# Substitutions in a minibinder against a Eubacteriales transcriptional repressor

The target is a transcriptional repressor from Eubacteriales.

Target sequence: MLERGRYKTKQQRAVLAFFEAGKERCFTVEEVHAHLSDSGREVGLTTVYRAITRLCEEGVLRRYTPAEIGDAAYYQYNSCKDNHLHIRCSSCGDLAHMDCEEVEGFCRHIASHHGFQLDEGQTVLVGLCRRCAGAHNVQAQKKQEQREEYKE

Starting binder: SAEREFARSPIQALLKRLRKYVNKPEESDKAIMWAKSVFNQLLQARDPALDYLGVEGINISLEIARKNPKAREALIKIISKYLRLVQ

The two are predicted to dock like this:
């Protein structure tokens, strides 16, 4: 108990400063740790993880689910924008921000029709970006053509 | 400049991590993880001035792939994705 406040202020500030400097970018815990270690800060991996978790609980950082099972989660500085959802490409990992007017209406619909207050900070939609959707169509076409070719 | 330096420094730290696996052919999962980290950070930076770090990452990854059959397919896939998206 006595060490809680001291522990929190030094290492949490270092992690926060890193994310504040890179507000537009996403990082895994390992990436944050690698940078801080190389810059001469003696911060353990577990300490970085705990700091990131605490900052997420406070709404300072946002967590994104990994694209594939086994991949690490990404974290980003939360710039505190209202009516803001994120969508990530399941193929290439590209992340887009959805802050158009329709997002507010979607959130209201979820609340009024389904009884949920959508957690915009934790919610990441998943889909295919236009480029990867084009690549999937080409692959689907190739697989159909291969099936229509008789056996070898 | 300050933004470019911030982007460069984390990528250099990741390259140091990745290089450690050139001589560790039994640690496929970590080699793959660090390679993903290098190239994902390069793609997020979207800065042609940092392309030389991408070349370095490719060279290290290919050296690992030559020595590590279990990581080879994944590393080639990671490099191919980077080259497709970096333009």
């Amino acid at each position: 108990m006595l060490e809680r406040g001291r522990y929190k202020t030094k290492q949490q500030r270092a992690v926060l400063a890193f994310f504040e400097a890179g507000k537009e970018r996403c990082f895994t815990v390992e990436e944050v740790h690698a940078h801080l270690s190389d810059s001469g800060r003696e911060v353990g991996l577990t300490t970085v993880y705990r700091a990131i978790t605490r900052l997420c609980e406070e709404g300072v950082l946002r967590r994104y689910t990994p694209a594939e099972i086994g991949d690490a989660a990404y974290y980003q500085y939360n710039s505190c924008k209202d009516n803001h959802l994120h969508i990530r490409c399941s193929s290439c990992g590209d992340l887009a921000h959805m802050d158009c007017e329709e997002v507010e209406g979607f959130c209201r619909h979820i609340a009024s029709h389904h009884g949920f207050q959508l957690d915009e900070g934790q919610t990441v939609l998943v889909g295919l970006c236009r480029r990867c959707a084009g690549a999937h169509n080409v692959q689907a076409q190739k697989k159909q053509e291969q099936r229509e070719e008789y056996k070898e | 400049s300050a933004e470019r330096e911030f982007a460069r420094s984390p990528i250099q730290a990741l390259l140091k991590r990745l290089r450690k696996y050139v001589n560790k052919p039994e640690e496929s999962d970590k080699a793959i993880m660090w390679a993903k980290s290098v190239f994902n950070q390069l793609l997020q930076a979207r800065d042609p001035a940092l392309d030389y770090l991408g070349v370095e990452g490719i060279n290290i990854s290919l050296e690992i792939a030559r020595k590590n059959p279990k990581a080879r397919e994944a590393l080639i896939k990671i490099i191919s994705k980077y080259l497709r998206l970096v333009q």

None of these binders has been made or tested, so every structure and outcome here is a prediction.

1. Making K16A, Q41M and A45K in the starting binder, our first template, strongly disfavors predicted binding. In the template, Q41 on helix 2 hydrogen bonds to target R25, E31 and the C26 backbone, while K16 and A45 only graze the target. The variant cannot be placed reliably. Methionine lacks glutamine's polar amide, making Q41M a plausible cause.

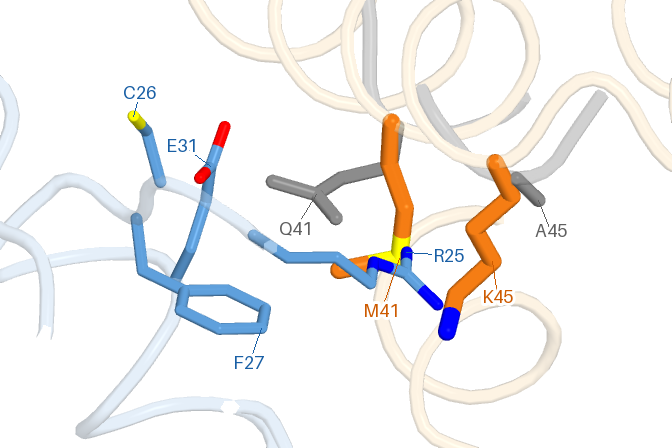
Q41M and A45K overlaid on the template's pose, with old side chains gray, new ones orange and target R25, C26, F27 and E31 blue. These views use one predicted model apiece and draw its polar contacts as dashes; the description keeps to bonds found in a majority of the models.

2. With P10G and R17Q in helix 1, the binder is predicted to associate much more readily. P10 rests against target F18 and H35, whereas glycine just brushes H35. Q17 still touches target A34 but loses arginine's salt bridge to D38, which binder K16 now contacts. These contacts hardly explain the gain; removing proline may relieve helix strain. This variant becomes the template.

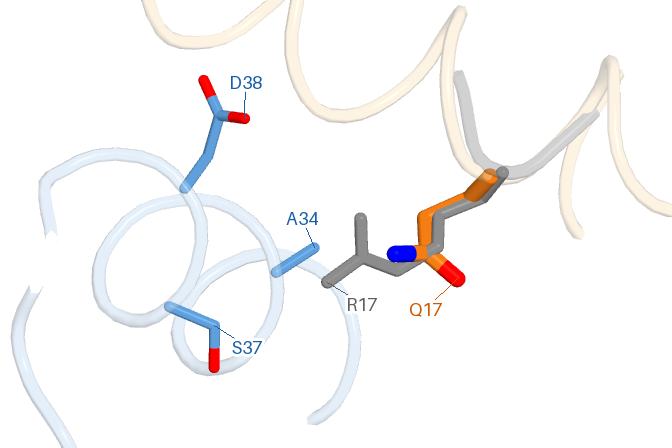
R17Q beside target A34, S37 and D38.

3. For F6S with G10Y, the prediction falls far below the template. Binder F6 lies across target F18, A21, G22, F27 and H35, and the variant has no dependable binding mode. Serine probably cannot cover this largely nonpolar patch, and tyrosine may crowd it.

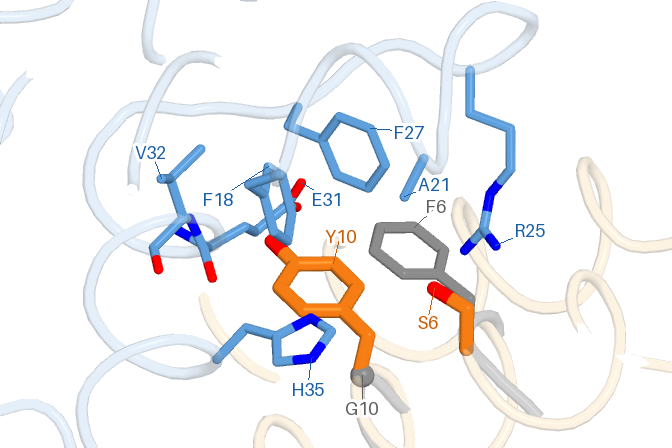
F6S and G10Y overlaid on the template's pose near target F18, A21, F27 and H35.

4. Here's what A7L, K36E and Q41E do: they sharply lower predicted affinity, leaving the binder's placement uncertain. Template K36 forms salt bridges with target E68 and D71, and Q41 hydrogen bonds to E31, so both new glutamates would likely be repelled. Leucine also adds bulk where A7 skims target R25.

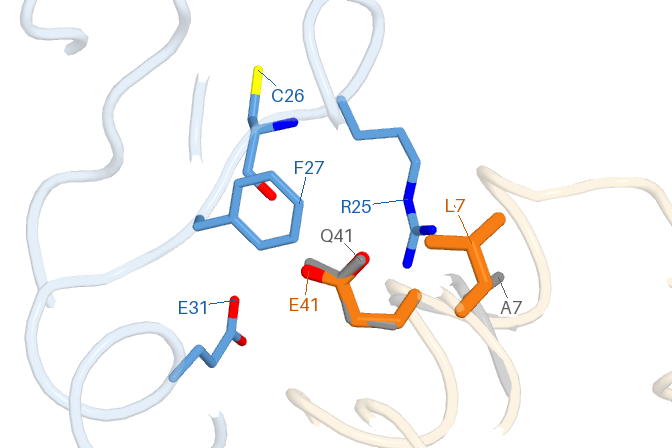
Q41E and A7L overlaid on the template's pose near target R25, C26, F27 and E31.

5. Predicted affinity following G10V, Q17R and V86T turns out higher. Valine reaches target F18, F27 and H35, although binder F6 gives up F27. Position 17 touches target A34 either way, and position 86 makes no lasting contact. A compact hydrophobic group filling the space by the aromatic rings is the likeliest explanation. All three substitutions enter the template.

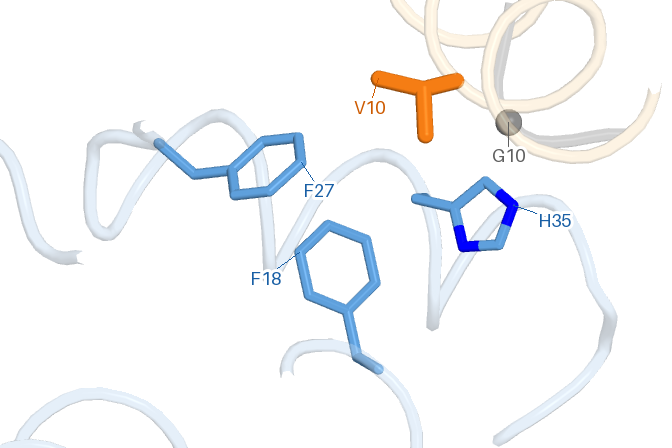
G10V beside target F18, F27 and H35.

6. Together, F6I, I11F and R46P disfavor predicted binding. I6 retains target F18, A21 and G22 but loses H35, and F11 only grazes R25. Proline removes the binder loop's positive charge near target R131 without adding a contact. Binder R17 gains a salt bridge to D38 as K16 loses its packing there. Losing the ring at position 6 may account for the drop.

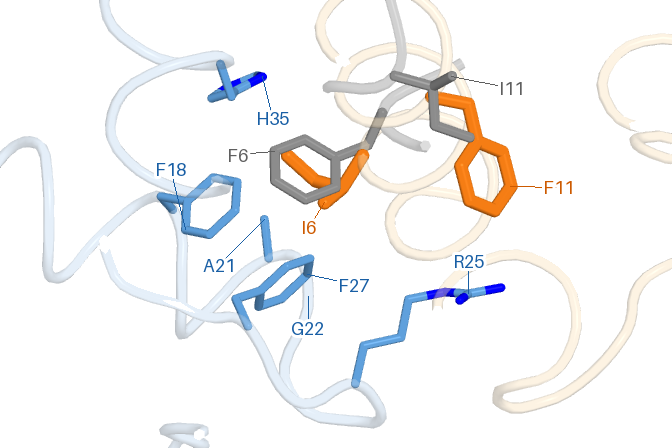
F6I and I11F with target F18, A21, G22, R25 and H35.

7. Modelling Q41F, A45Q and L85F places the variant below the template. F41 leans on target R25 and F27 but forfeits the hydrogen bonds to E31 and the C26 backbone. On helix 4, F85 trades leucine's contact with target C92 for a glancing one with S91. New interactions, including a hydrogen bond from Q45 to target R25, apparently cannot compensate.

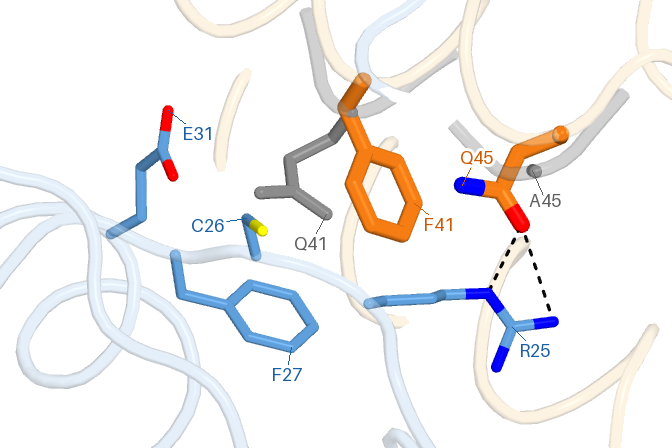
Q41F and A45Q with target R25, C26, F27 and E31.

8. The variant carrying A7V, R17N and Q44E is expected to associate far less readily, and no convincing complex emerges. Template Q44 hydrogen bonds to the target C26 backbone, which glutamate may fail to do because it lacks the amide donor. The changes at binder positions 7 and 17, beside target R25 and A34, could also contribute.

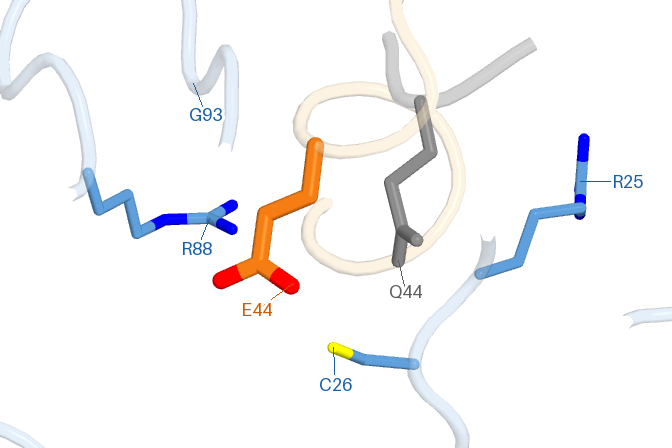
Q44E overlaid on the template's pose near target R25, C26, R88 and G93.

9. What do K16R and Q44V do? They lower predicted affinity. R16 preserves lysine's packing and salt bridge with target D38. V44, however, loses both the packing and the backbone hydrogen bond at target C26 and scarcely reaches R25, so the short, nonpolar valine is the likelier cause.

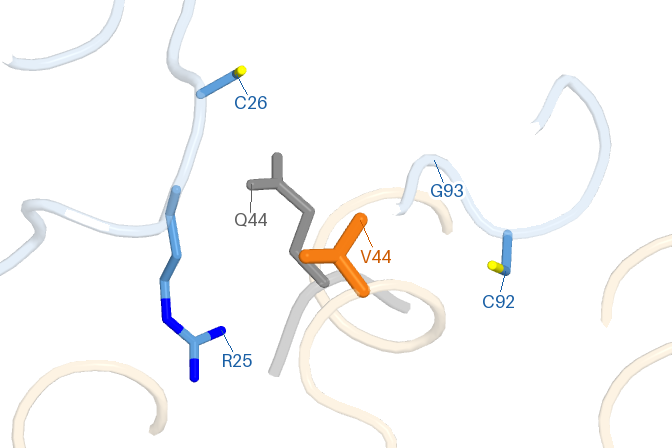
Q44V with target R25, C26, C92 and G93.

10. After L14V and L85E, computed affinity is much lower, with no reliable placement. In the template, L14 sits against target E31 and L85 against C92. Shortening the first and charging the second could weaken two separate parts of the interface.

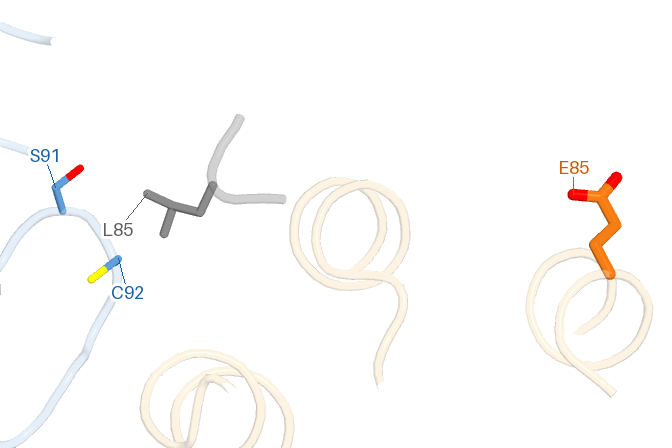
L85E overlaid on the template's pose near target S91 and C92.

11. Combining V10K, I11V and A45T strongly disfavors modelled binding and leaves the complex unresolved. Binder I11 and A45 have little direct contact to lose, whereas V10 nestles against target F18, F27 and H35. A long, charged lysine probably suits that aromatic patch poorly.

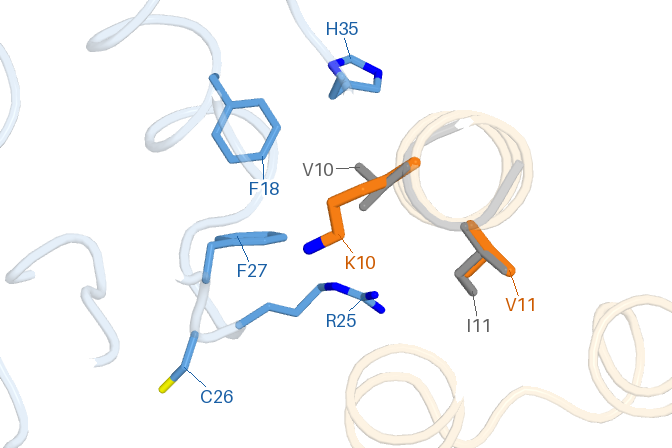
V10K and I11V overlaid on the template's pose near target F18, R25, F27 and H35.

12. S37H with R46W ranks far below the template in predicted binding, and no clear pose is found. The small S37 on helix 2 fits against target E31 and hydrogen bonds to it, so histidine may be too large. Tryptophan's effect in the binder loop cannot be separated from this.

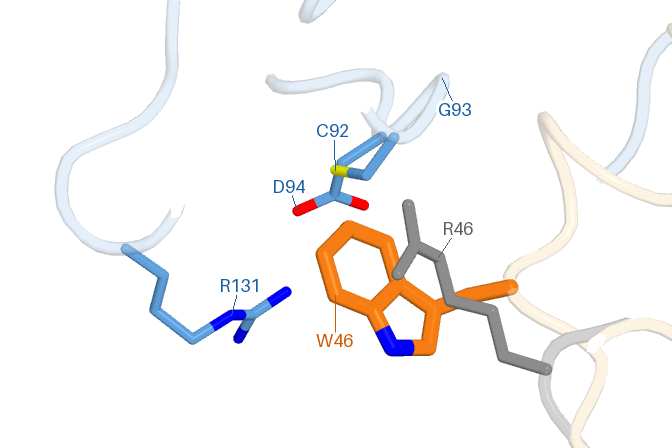
R46W overlaid on the template's pose near target C92, G93, D94 and R131.

13. With F6V, N40H and R46D, the binder is predicted to associate much less readily. H40 gains a hydrogen bond to target Y74, and D46 turns a like-charge encounter with target R131 into a salt bridge. But V6 holds only target A21, losing F18, G22 and H35. That lost coverage seems to outweigh the polar gains.

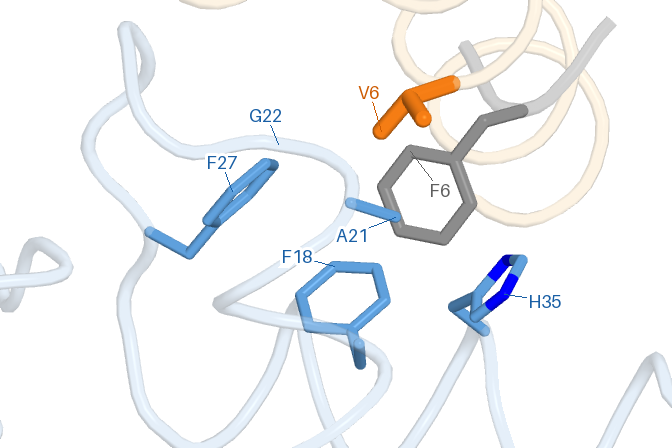
F6V with target F18, A21, G22, F27 and H35.

14. As for R17Q, S61A and A65G, they keep predicted affinity about the same, and the template stays. Glutamine contacts target A34 as arginine does, and positions 61 and 65 on helix 3 make no lasting target contact. Binder F6 slips off H35 with little apparent cost. The charge at position 17 seems dispensable.

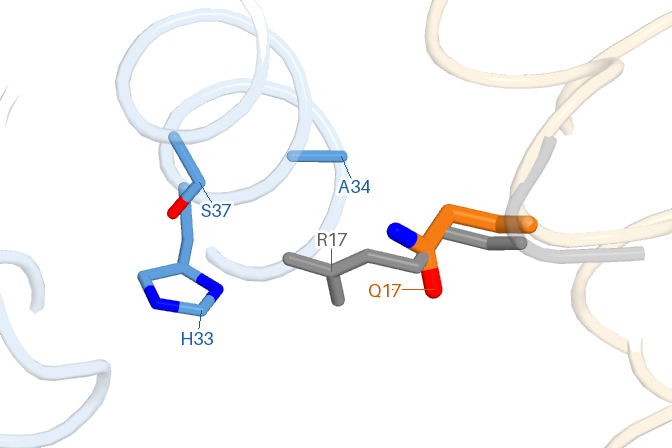
R17Q beside target H33, A34 and S37.

15. Predicted affinity following A13R and R46G comes out lower. R13 keeps alanine's contacts with target H35 and D38, reaches S39 and hydrogen bonds to H35. Meanwhile binder F6, S9 and V10 all lose H35, suggesting that arginine displaces its neighbors. G46 has no stable target contact and may loosen the loop.

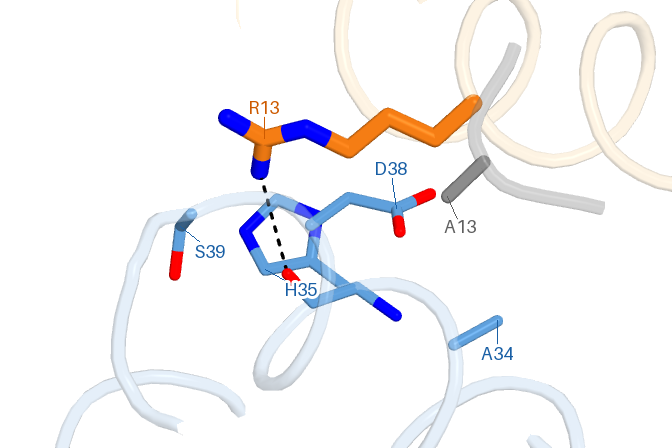
A13R with target A34, H35, D38 and S39.

16. Pairing Q41Y with R46W strongly disfavors predicted binding, and the binder's position becomes uncertain. Tyrosine probably cannot reproduce glutamine's hydrogen bonds to target C26 and E31, consistent with the other replacements of Q41. R46W also appears in trial 12, however, and may share responsibility.

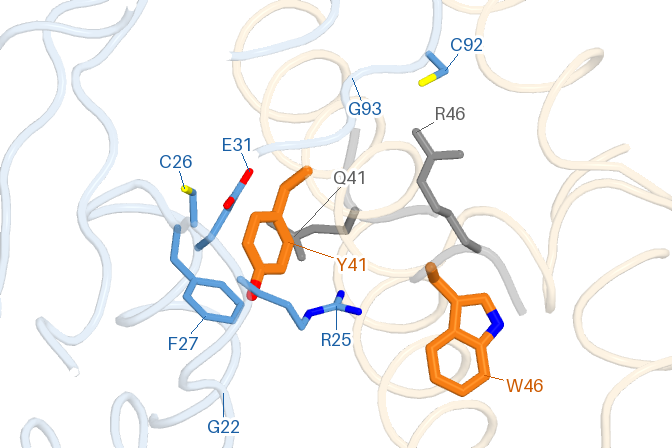
Q41Y and R46W overlaid on the template's pose near target R25, C26, F27, E31 and C92.

17. Modelling V10P, R17Q and K24S puts the variant far below the template. P10 touches target F18 and H35 but misses F27, and binder F6 and S9 both lose H35. Loop position 24 makes no lasting contact and R17Q is tolerated in trial 14, so proline is the main suspect, perhaps through distorting helix 1. This also fits trial 2.

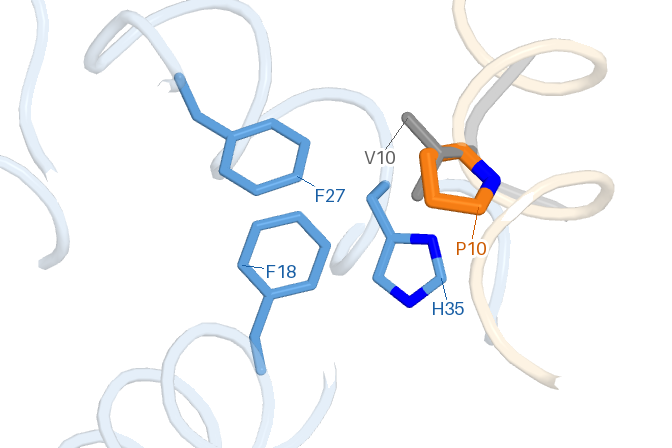
V10P beside target F18, F27 and H35.

The best design overall comes from trial 5. It differs from the start by P10V and V86T and is predicted to bind far better, with a confidently modelled interface.

Final binder: SAEREFARSVIQALLKRLRKYVNKPEESDKAIMWAKSVFNQLLQARDPALDYLGVEGINISLEIARKNPKAREALIKIISKYLRLTQ

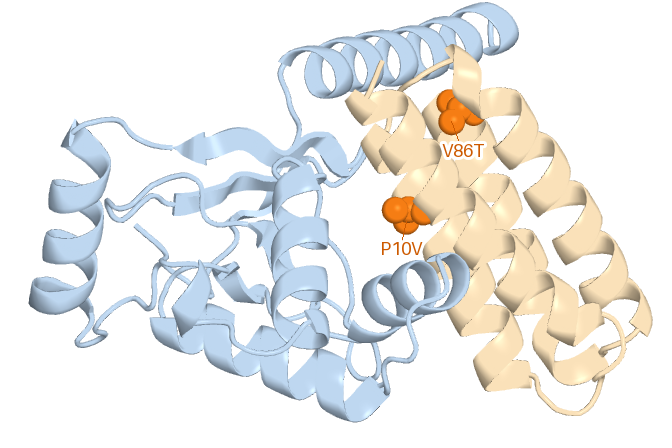
The whole final complex, with the target pale blue, the binder pale orange and the substituted V10 and T86 side chains as orange spheres.

So what does this target want? On binder helix 1, the predictions favor hydrophobic cover for the patch around target F18, F27 and H35: an aromatic F6 and a compact V10. Beside them, S9 hydrogen bonds to H35, a small A13 leaves it room, and a positive side chain at position 16 pairs with target D38. Position 17 accepts arginine or glutamine.

On helix 2, they favor a small hydrogen-bonding S37 against target E31, glutamines at 41 and 44 to reach the target C26 backbone, and a positive K36 facing target D71. Binder L14, M33, W34 and L85 supply further packing around target E30, E31, A34 and C92.

The predictions argue against proline, lysine or tyrosine at binder position 10, smaller side chains at 6, bulk at 13 or 37, glutamate at 36 or 85, and replacing Q41 or Q44. Since every trial combines substitutions, these preferences are inferences. Overall, they favor preserving the aromatic packing and hydrogen bonds over trading them for new contacts at the edges.